# A nanobody against a RelE/ParE family toxin

The site on this bacterial type II toxin-antitoxin system RelE/ParE family toxin poses a mixed chemical problem. A strand offers backbone hydrogen bonds, aliphatic side chains lie along and beside it, and charged residues surround them. A binder must accommodate all three within a small area.

Target sequence: MRRTVVLSPDAVRQFRKLRAAERARVRDAMEASLANDDALVESRNRFRLRRPSEAAEFEFRIGDVRVFYRVAGRVVQVVLIGKKRGSSLVIEGKRFIL

Starting nanobody: QVQLQESGGGLVQAGGSLRLSCAASGQTFRVNAMGWFRQAPGKEREFVALIDWRDGDTYYADSVQGRFTISRDNAETTVYLQMNSLKPEDTAVYYCAAGERKSRGIIIILEYWGQGTQVTVSS

Predicted starting complex, target first:
């Protein structure tokens, strides 16, 4: 089953703040690993969150970029995009401890 | 620049039906996907339904599958959400979204959003 990837408003804003080359890599990776591979199955770069929330159940890793998503039938809803900085996750300038 | 205007929201009894409309205006020639999201108080905005122009493919959240139908008009810049068998859990502000399928993949960037229309389903 192939899924379409849809970015939430927060994720669109966060995606657009990535540098152009980084955006291209993240876009290609989401297509390959979230749309054309099974986004519900954990892998080397896809992980179920230990503390899932209403918004996100999984984390997908592309270099230092972190993509948080959930799956709704044939749709992968990307809810947040952030960057790992050391032991922290940075989303729109706010730090969160990983 | 694209502007989206939702209409059709209101108060309805559980089991009833409503039809939402979303009209896109402005520079709509690049719009090739439109859809609906909803947000209940205290919750994140969640996906409801999407239609894209390529094959007329439609996508639905599991919670609305079989009850809601998304469609578009022949002009390709207005979409509708037919909501049947409504439940109190469907109460939310419904937002129309529009955008473009980018790159060679199936990733959709929903760049444009409406201001929302309230749907309230009473028991």
């Amino acid at each position: 089953m192939r899924r379409t990837v849809v970015l939430s408003p927060d994720a669109v804003r966060q995606f657009r703040k990535l540098r152009a080359a980084e955006r291209a890599r993240v876009r290609d990776a989401m297509e390959a690993s979230l749309a054309n591979d099974d986004a519900l199955v954990e892998s080397r770069n896809r992980f179920r969150l230990r503390r899932p929330s209403e918004a996100a159940e999984f984390e997908f890793r592309i270099g230092d970029v972190r993509v948080f998503y959930r799956v709704a039938g044939r749709v992968v809803q990307v809810v947040l995009i952030g960057k790992k900085r050391g032991s922290s996750l940075v989303i729109e300038g706010k730090r969160f401890i990983l | 620049q694209v502007q989206l205007q939702e209409s059709g929201g209101g108060l309805v009894q559980a089991g009833g039906s409503l039809r939402l409309s979303c009209a896109a205006s402005g520079q709509t020639f690049r719009v090739n996907a439109m859809g609906w999201f909803r947000q209940a108080p205290g919750k994140e905005r969640e996906f409801v339904a999407l239609i894209d122009w390529r094959d007329g493919d439609t996508y639905y959240a599991d919670s609305v599958q079989g009850r809601f139908t998304i469609s578009r008009d022949n002009a390709e810049t207005t979409v509708y959400l037919q909501m049947n068998s409504l439940k109190p859990e469907d109460t939310a502000v419904y937002y129309c979204a529009a955008g473009e399928r980018k790159s060679r993949g199936i990733i959709i960037i929903l760049e444009y959003w409406g201001q929302g229309t309230q749907v309230t389903v009473s028991s």

Numbering is sequential along each chain, with no antibody scheme applied. The nanobody's CDR3 initially runs along the target's Val5 strand, while CDR2 and framework residues meet the region around the target's Val75. All structures and effects on binding here are computed estimates, and none is measured. Each mutant is compared with the parent sequence, the best design up to that point.

## I106N

In silico, the I106N mutant's affinity improves greatly over the parent sequence. Ile106 in CDR3 packs against the target's Arg2 and Ala35 and pairs its backbone with Val5. Asn106 keeps these contacts and adds hydrogen bonds to the target's Glu31 from both side chain and backbone. A polar residue probably suits this charged corner better than a hydrocarbon. The substitution is carried forward.

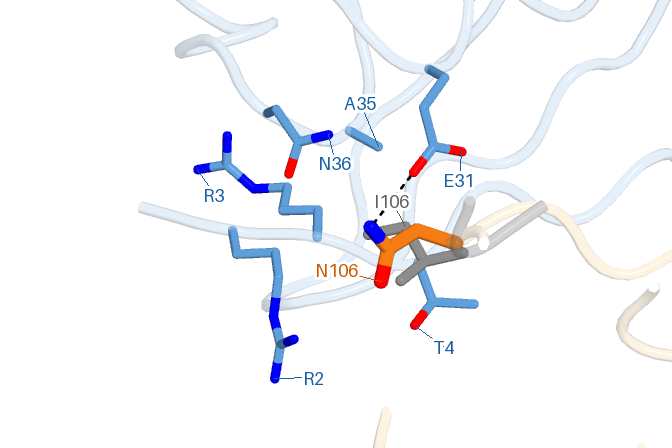
I106N near the target's Arg2, Glu31 and Ala35, with the old side chain gray, the new one orange and target residues blue. The close-ups each come from a single predicted structure, whose polar contacts are dashed; some don't hold up in repeat predictions, and the text doesn't count them.

## L50W

Introducing L50W is predicted to lower affinity sharply. Leu50 in CDR2 only grazes the target's Thr4 and Val6. With tryptophan there is no reliable model of the complex, so crowding by the larger ring is only a guess. Leu50 stays.

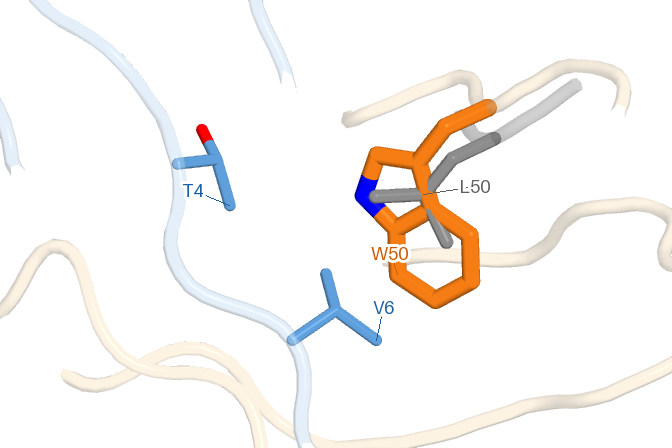
L50W with the target's Thr4 and Val6.

## Y59E + R101T

What Y59E + R101T does is reduce predicted binding. Tyr59 in CDR2 hydrogen-bonds to the target's Thr4 and lies against Thr4, Arg74 and Val75, whereas Glu59 retains only Val75. In CDR3, Thr101 loses the marginal contact of Arg101 with the target's Thr4. Loss of the ring is a plausible cause, but the pair cannot be separated, and neither is kept.

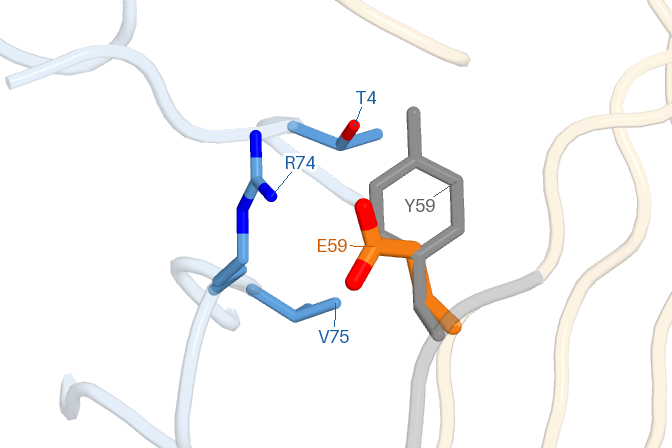
Y59E with the target's Thr4, Arg74 and Val75.

## L50Q

The model indicates severely impaired binding for L50Q. Gln50 packs against the target's Thr4 and hydrogen-bonds to it, but the binder's Tyr59 loses its own bond to Thr4 and its contact with Val75. The binder's Ile108 also leaves Thr4. Leucine, which is retained, may matter chiefly by supporting its neighbours.

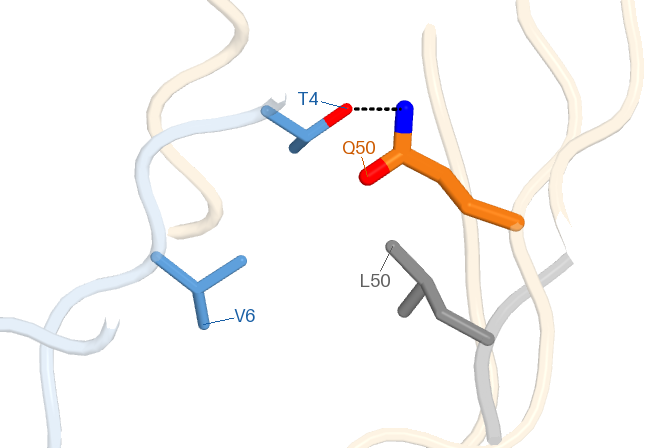
L50Q with the target's Thr4 and Val6.

## I108L

For I108L, computed binding is at parity with the parent sequence. Both CDR3 isomers touch the target's Thr4 and form backbone hydrogen bonds with Val5 and Leu7. Leucine also reaches the target's Val6, while the binder's Ile109 loses its packing on Leu7. The changes may cancel, and Ile108 remains.

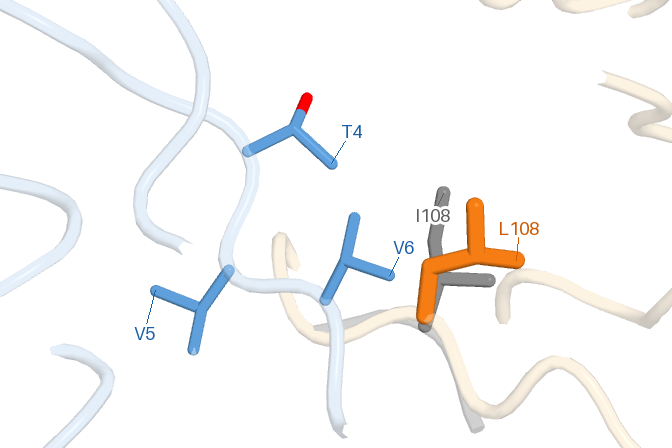
I108L with the target's Thr4, Val5 and Val6.

## Y59T

In silico, the Y59T mutant's affinity declines. Thr59 still meets the target's Arg74 and Val75 but loses both the packing and the hydrogen bond at Thr4. Like glutamate, threonine appears too short to span the patch that tyrosine covers. Tyr59 stays.

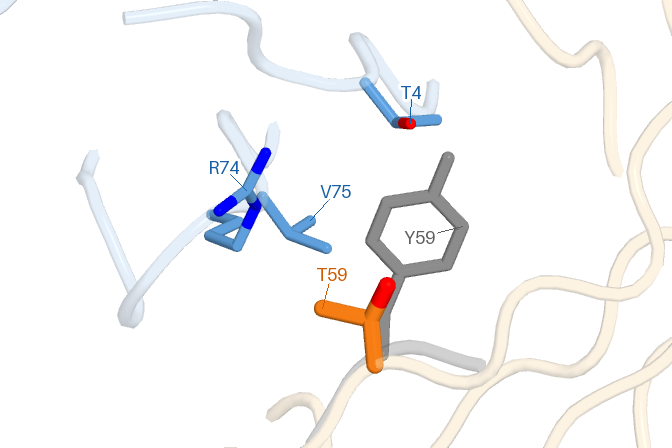
Y59T with the target's Thr4, Arg74 and Val75.

## G105R + I107E

Introducing G105R + I107E lowers expected affinity steeply. In the parent CDR3, Gly105 brushes the target's Glu31, and Ile107 rests on Arg27, Met30 and Glu31 of the same helix. The mutant yields no dependable binding geometry. A carboxylate in that packed position could be costly, as could the loss of glycine's flexibility. Both substitutions are dropped.

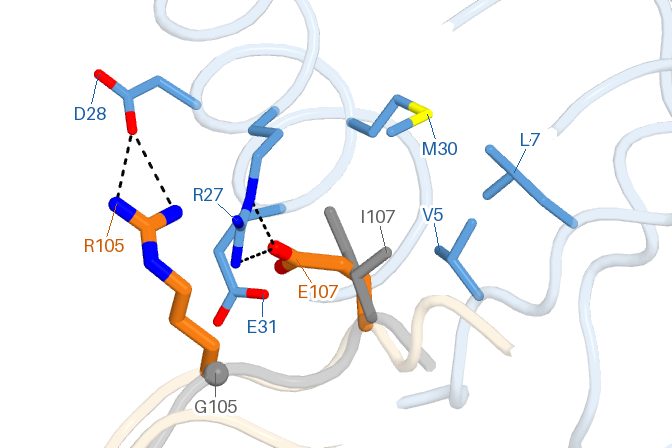
G105R + I107E with the target's Arg27, Met30 and Glu31.

## N106R + I109L

The effect of N106R + I109L is to boost predicted binding. Arg106 gives up asparagine's side-chain bond to the target's Glu31 and hydrogen-bonds to Thr4 and the Arg3 backbone, although it approaches the like charges of Arg2 and Arg74. Further along CDR3, Leu109 keeps isoleucine's contacts with the target's Leu7 and Val12 but leaves Phe15. The binder's Leu110 gains a backbone hydrogen bond with the target's Leu7, extending the strand pairing. This mutant alone cannot apportion the credit, and both substitutions enter the parent sequence.

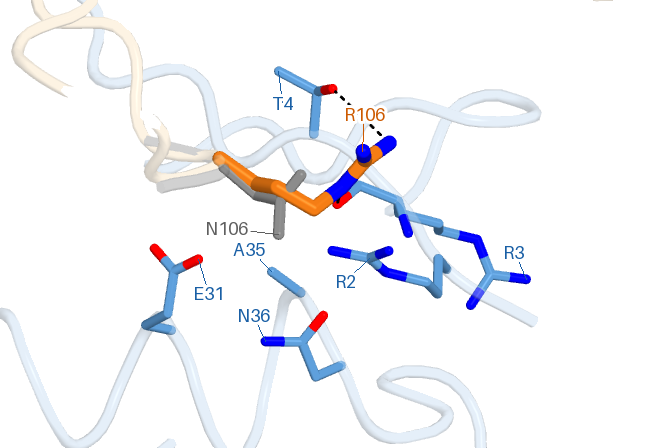
N106R with the target's Arg2, Arg3, Thr4 and Glu31.

## L110G

Modelled binding is heavily impaired by L110G. Gly110 preserves the CDR3 backbone bond with the target's Leu7 but cannot replace leucine's packing on Val6. The strand pairing seems to need nonpolar cover as well, and glycine may also loosen the loop. Leu110 is kept.

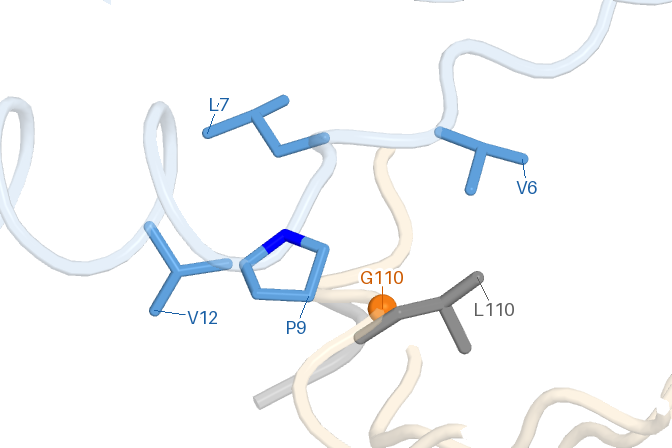
L110G with the target's Val6 and Leu7.

## L109I

For the reversion L109I, the computed result is a loss relative to the parent sequence. Isoleucine regains the target's Phe15 alongside Leu7 and Val12, yet the backbone bond from the binder's Leu110 to Leu7 disappears. This isolates a benefit of Leu109, which stays. Its shape probably lets the adjacent backbone pair properly.

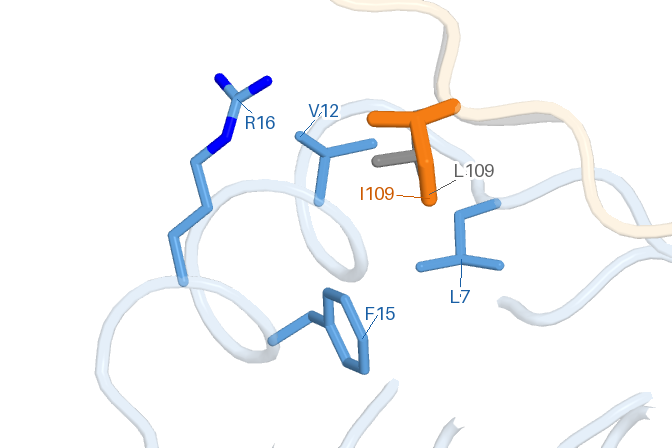
L109I with the target's Leu7, Val12 and Phe15.

## R106K

In silico, the R106K mutant's affinity is on par with the parent sequence. Lys106 keeps the backbone bonds to the target's Val5 and Glu31 and the contact with Ala35. It loses arginine's bonds to Arg3 and Thr4, but also its proximity to the target's positive charges, so the two effects may offset each other. Arg106 remains.

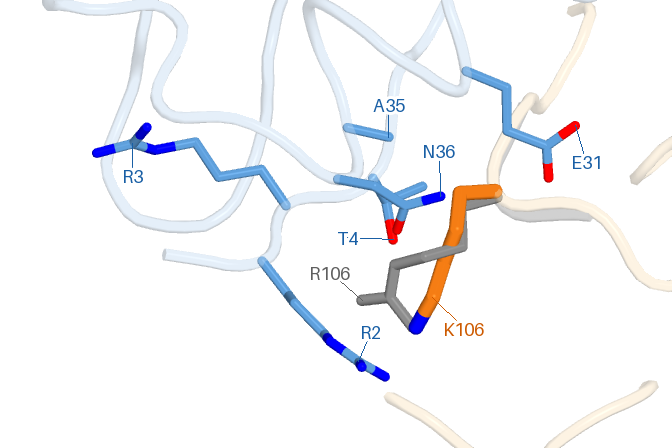
R106K with the target's Arg3, Thr4, Glu31 and Ala35.

## I107N + L109R

Introducing I107N + L109R is expected to lower affinity greatly. Asn107 abandons the target's Arg27, Met30 and Glu31 and touches only Val5. Arg109 keeps the target's Val12 but exchanges Leu7 for Phe15. Polar groups probably fit poorly in these hydrophobic contacts, although either substitution could dominate. Neither is adopted.

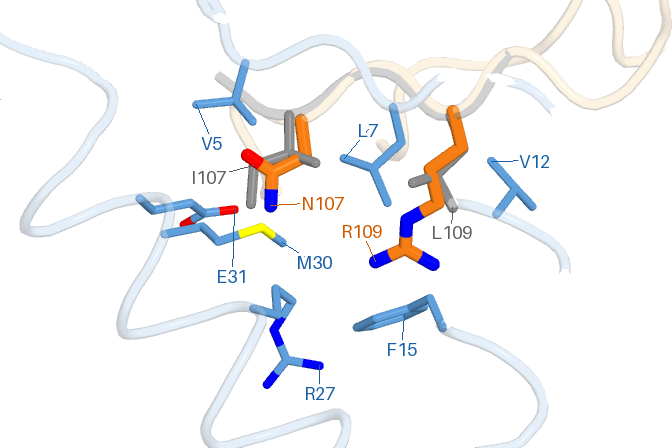
I107N + L109R with the target's Val5, Leu7, Val12, Phe15 and Met30.

## R106H

R106H leaves predicted binding about as it was. His106 trades arginine's bonds to the target's Arg3 and Thr4 for a side-chain bond to Glu31, and holds the backbone bonds to Val5 and Glu31. The position evidently accepts several polar side chains. The parent sequence is unchanged.

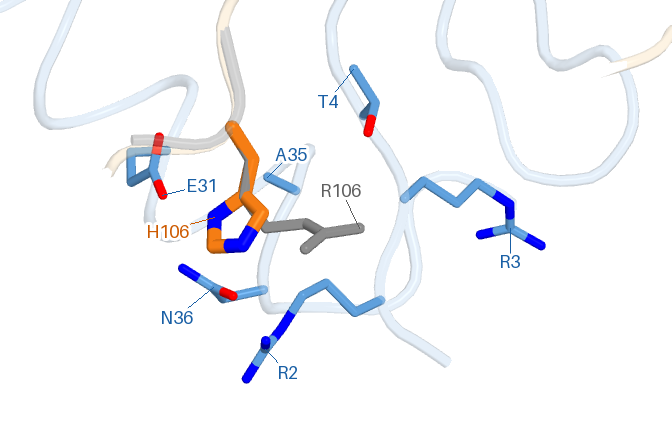
R106H with the target's Arg2, Thr4 and Glu31.

## L50A + L110V

The model gives much weaker binding for L50A + L110V. Ala50 loses leucine's light touch on the target's Val6. Val110 only skims the target's Val6, Leu7 and Val12, and lacks the backbone bond to Leu7. Both smaller residues may leave the area around Val6 underfilled. Their separate costs are unknown, and both leucines stay.

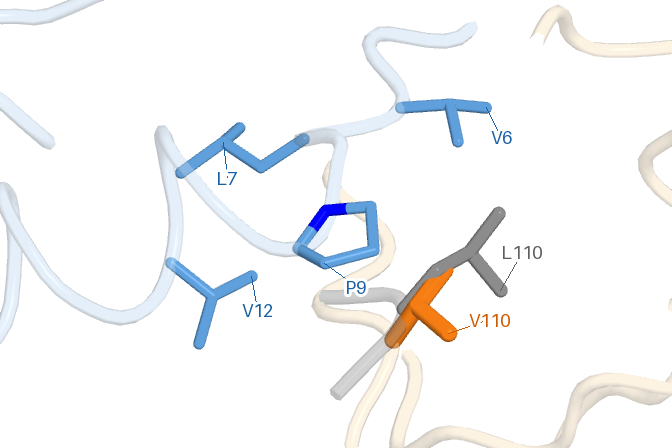
L110V with the target's Val6, Leu7 and Val12.

## Y112I

For Y112I, computed binding shows a gain over the parent sequence. Tyrosine and isoleucine at this CDR3 position both make only glancing contact with the target's Pro9. The binder's Leu110 now packs on Pro9, while its Lys43 loses a salt bridge to the target's Glu54 and its Glu111 stops packing on Arg16. These contacts do not clearly explain the gain, which may be indirect. Ile112 is carried forward.

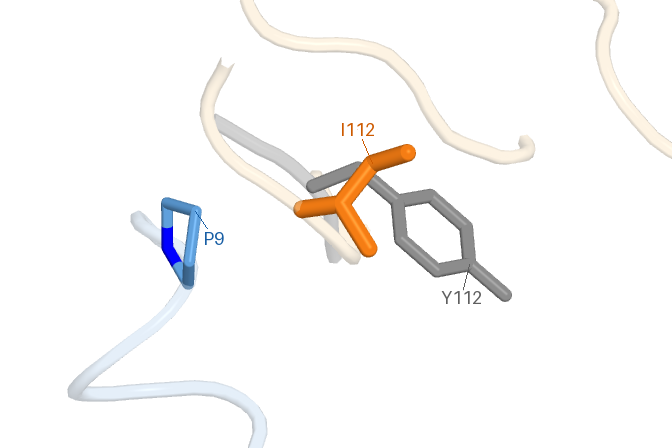
Y112I with the target's Pro9.

## R106S + I108V

In silico, affinity declines with R106S + I108V. Ser106 hydrogen-bonds to the target's Arg2 and Glu31 but no longer packs on Arg2 or Ala35. Val108 keeps its backbone pairing and loses the target's Thr4, and the binder's Leu110 slips off Pro9. Reduced packing is a likely cause, though neither substitution can be singled out. Both are discarded.

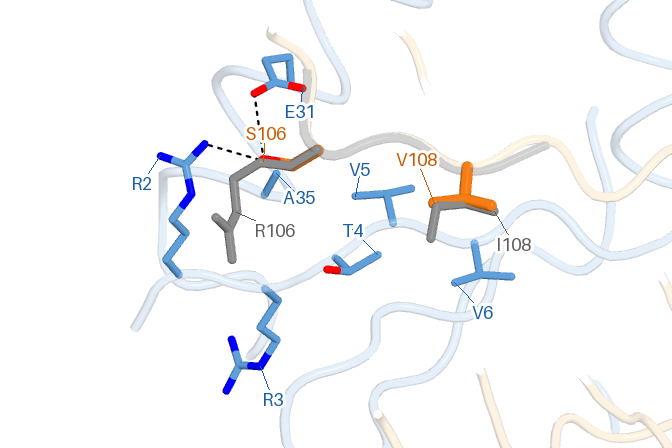
R106S + I108V with the target's Arg2, Thr4, Glu31 and Ala35.

## The resulting design

The best design carries I106R + I109L + Y112I. It is predicted to bind far better than the starting nanobody, with a confidently modelled interface.

Final sequence: QVQLQESGGGLVQAGGSLRLSCAASGQTFRVNAMGWFRQAPGKEREFVALIDWRDGDTYYADSVQGRFTISRDNAETTVYLQMNSLKPEDTAVYYCAAGERKSRGRIILLEIWGQGTQVTVSS

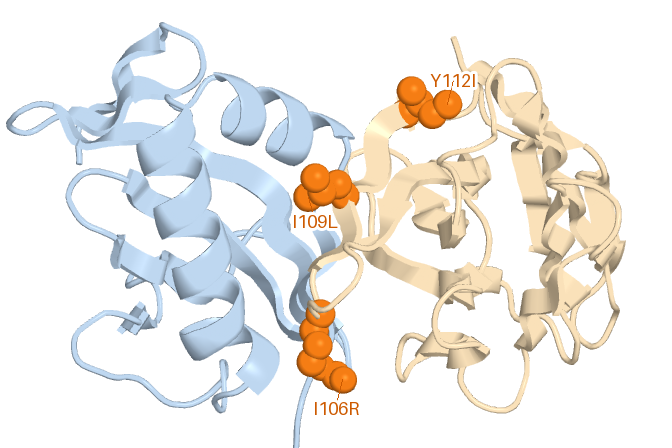
The final complex, with the target pale blue, the binder pale orange and the side chains that differ from the start as orange spheres.

## What this target asks of a binder

The predictions favor a CDR3 strand whose residues 106, 108 and 110 pair with the target's Val5 and Leu7. Position 106 suits a polar residue that keeps a backbone bond to the target's Glu31, with arginine, lysine and histidine performing alike. The next four positions appear to need substantial aliphatic side chains: isoleucine at 107 against the target's helix, isoleucine or leucine at 108, and leucine at 109 and 110. Isoleucine is preferred to tyrosine at 112.

In CDR2, the predictions favor Tyr59, bridging the target's Thr4, Arg74 and Val75, and Leu50, despite its sparse contacts. They argue against replacing either residue or shrinking Leu110. Evidence from paired substitutions also warns against polar groups at 107 and 109. An extra hydrogen bond or contact is no assured gain when it displaces those already made by its neighbours.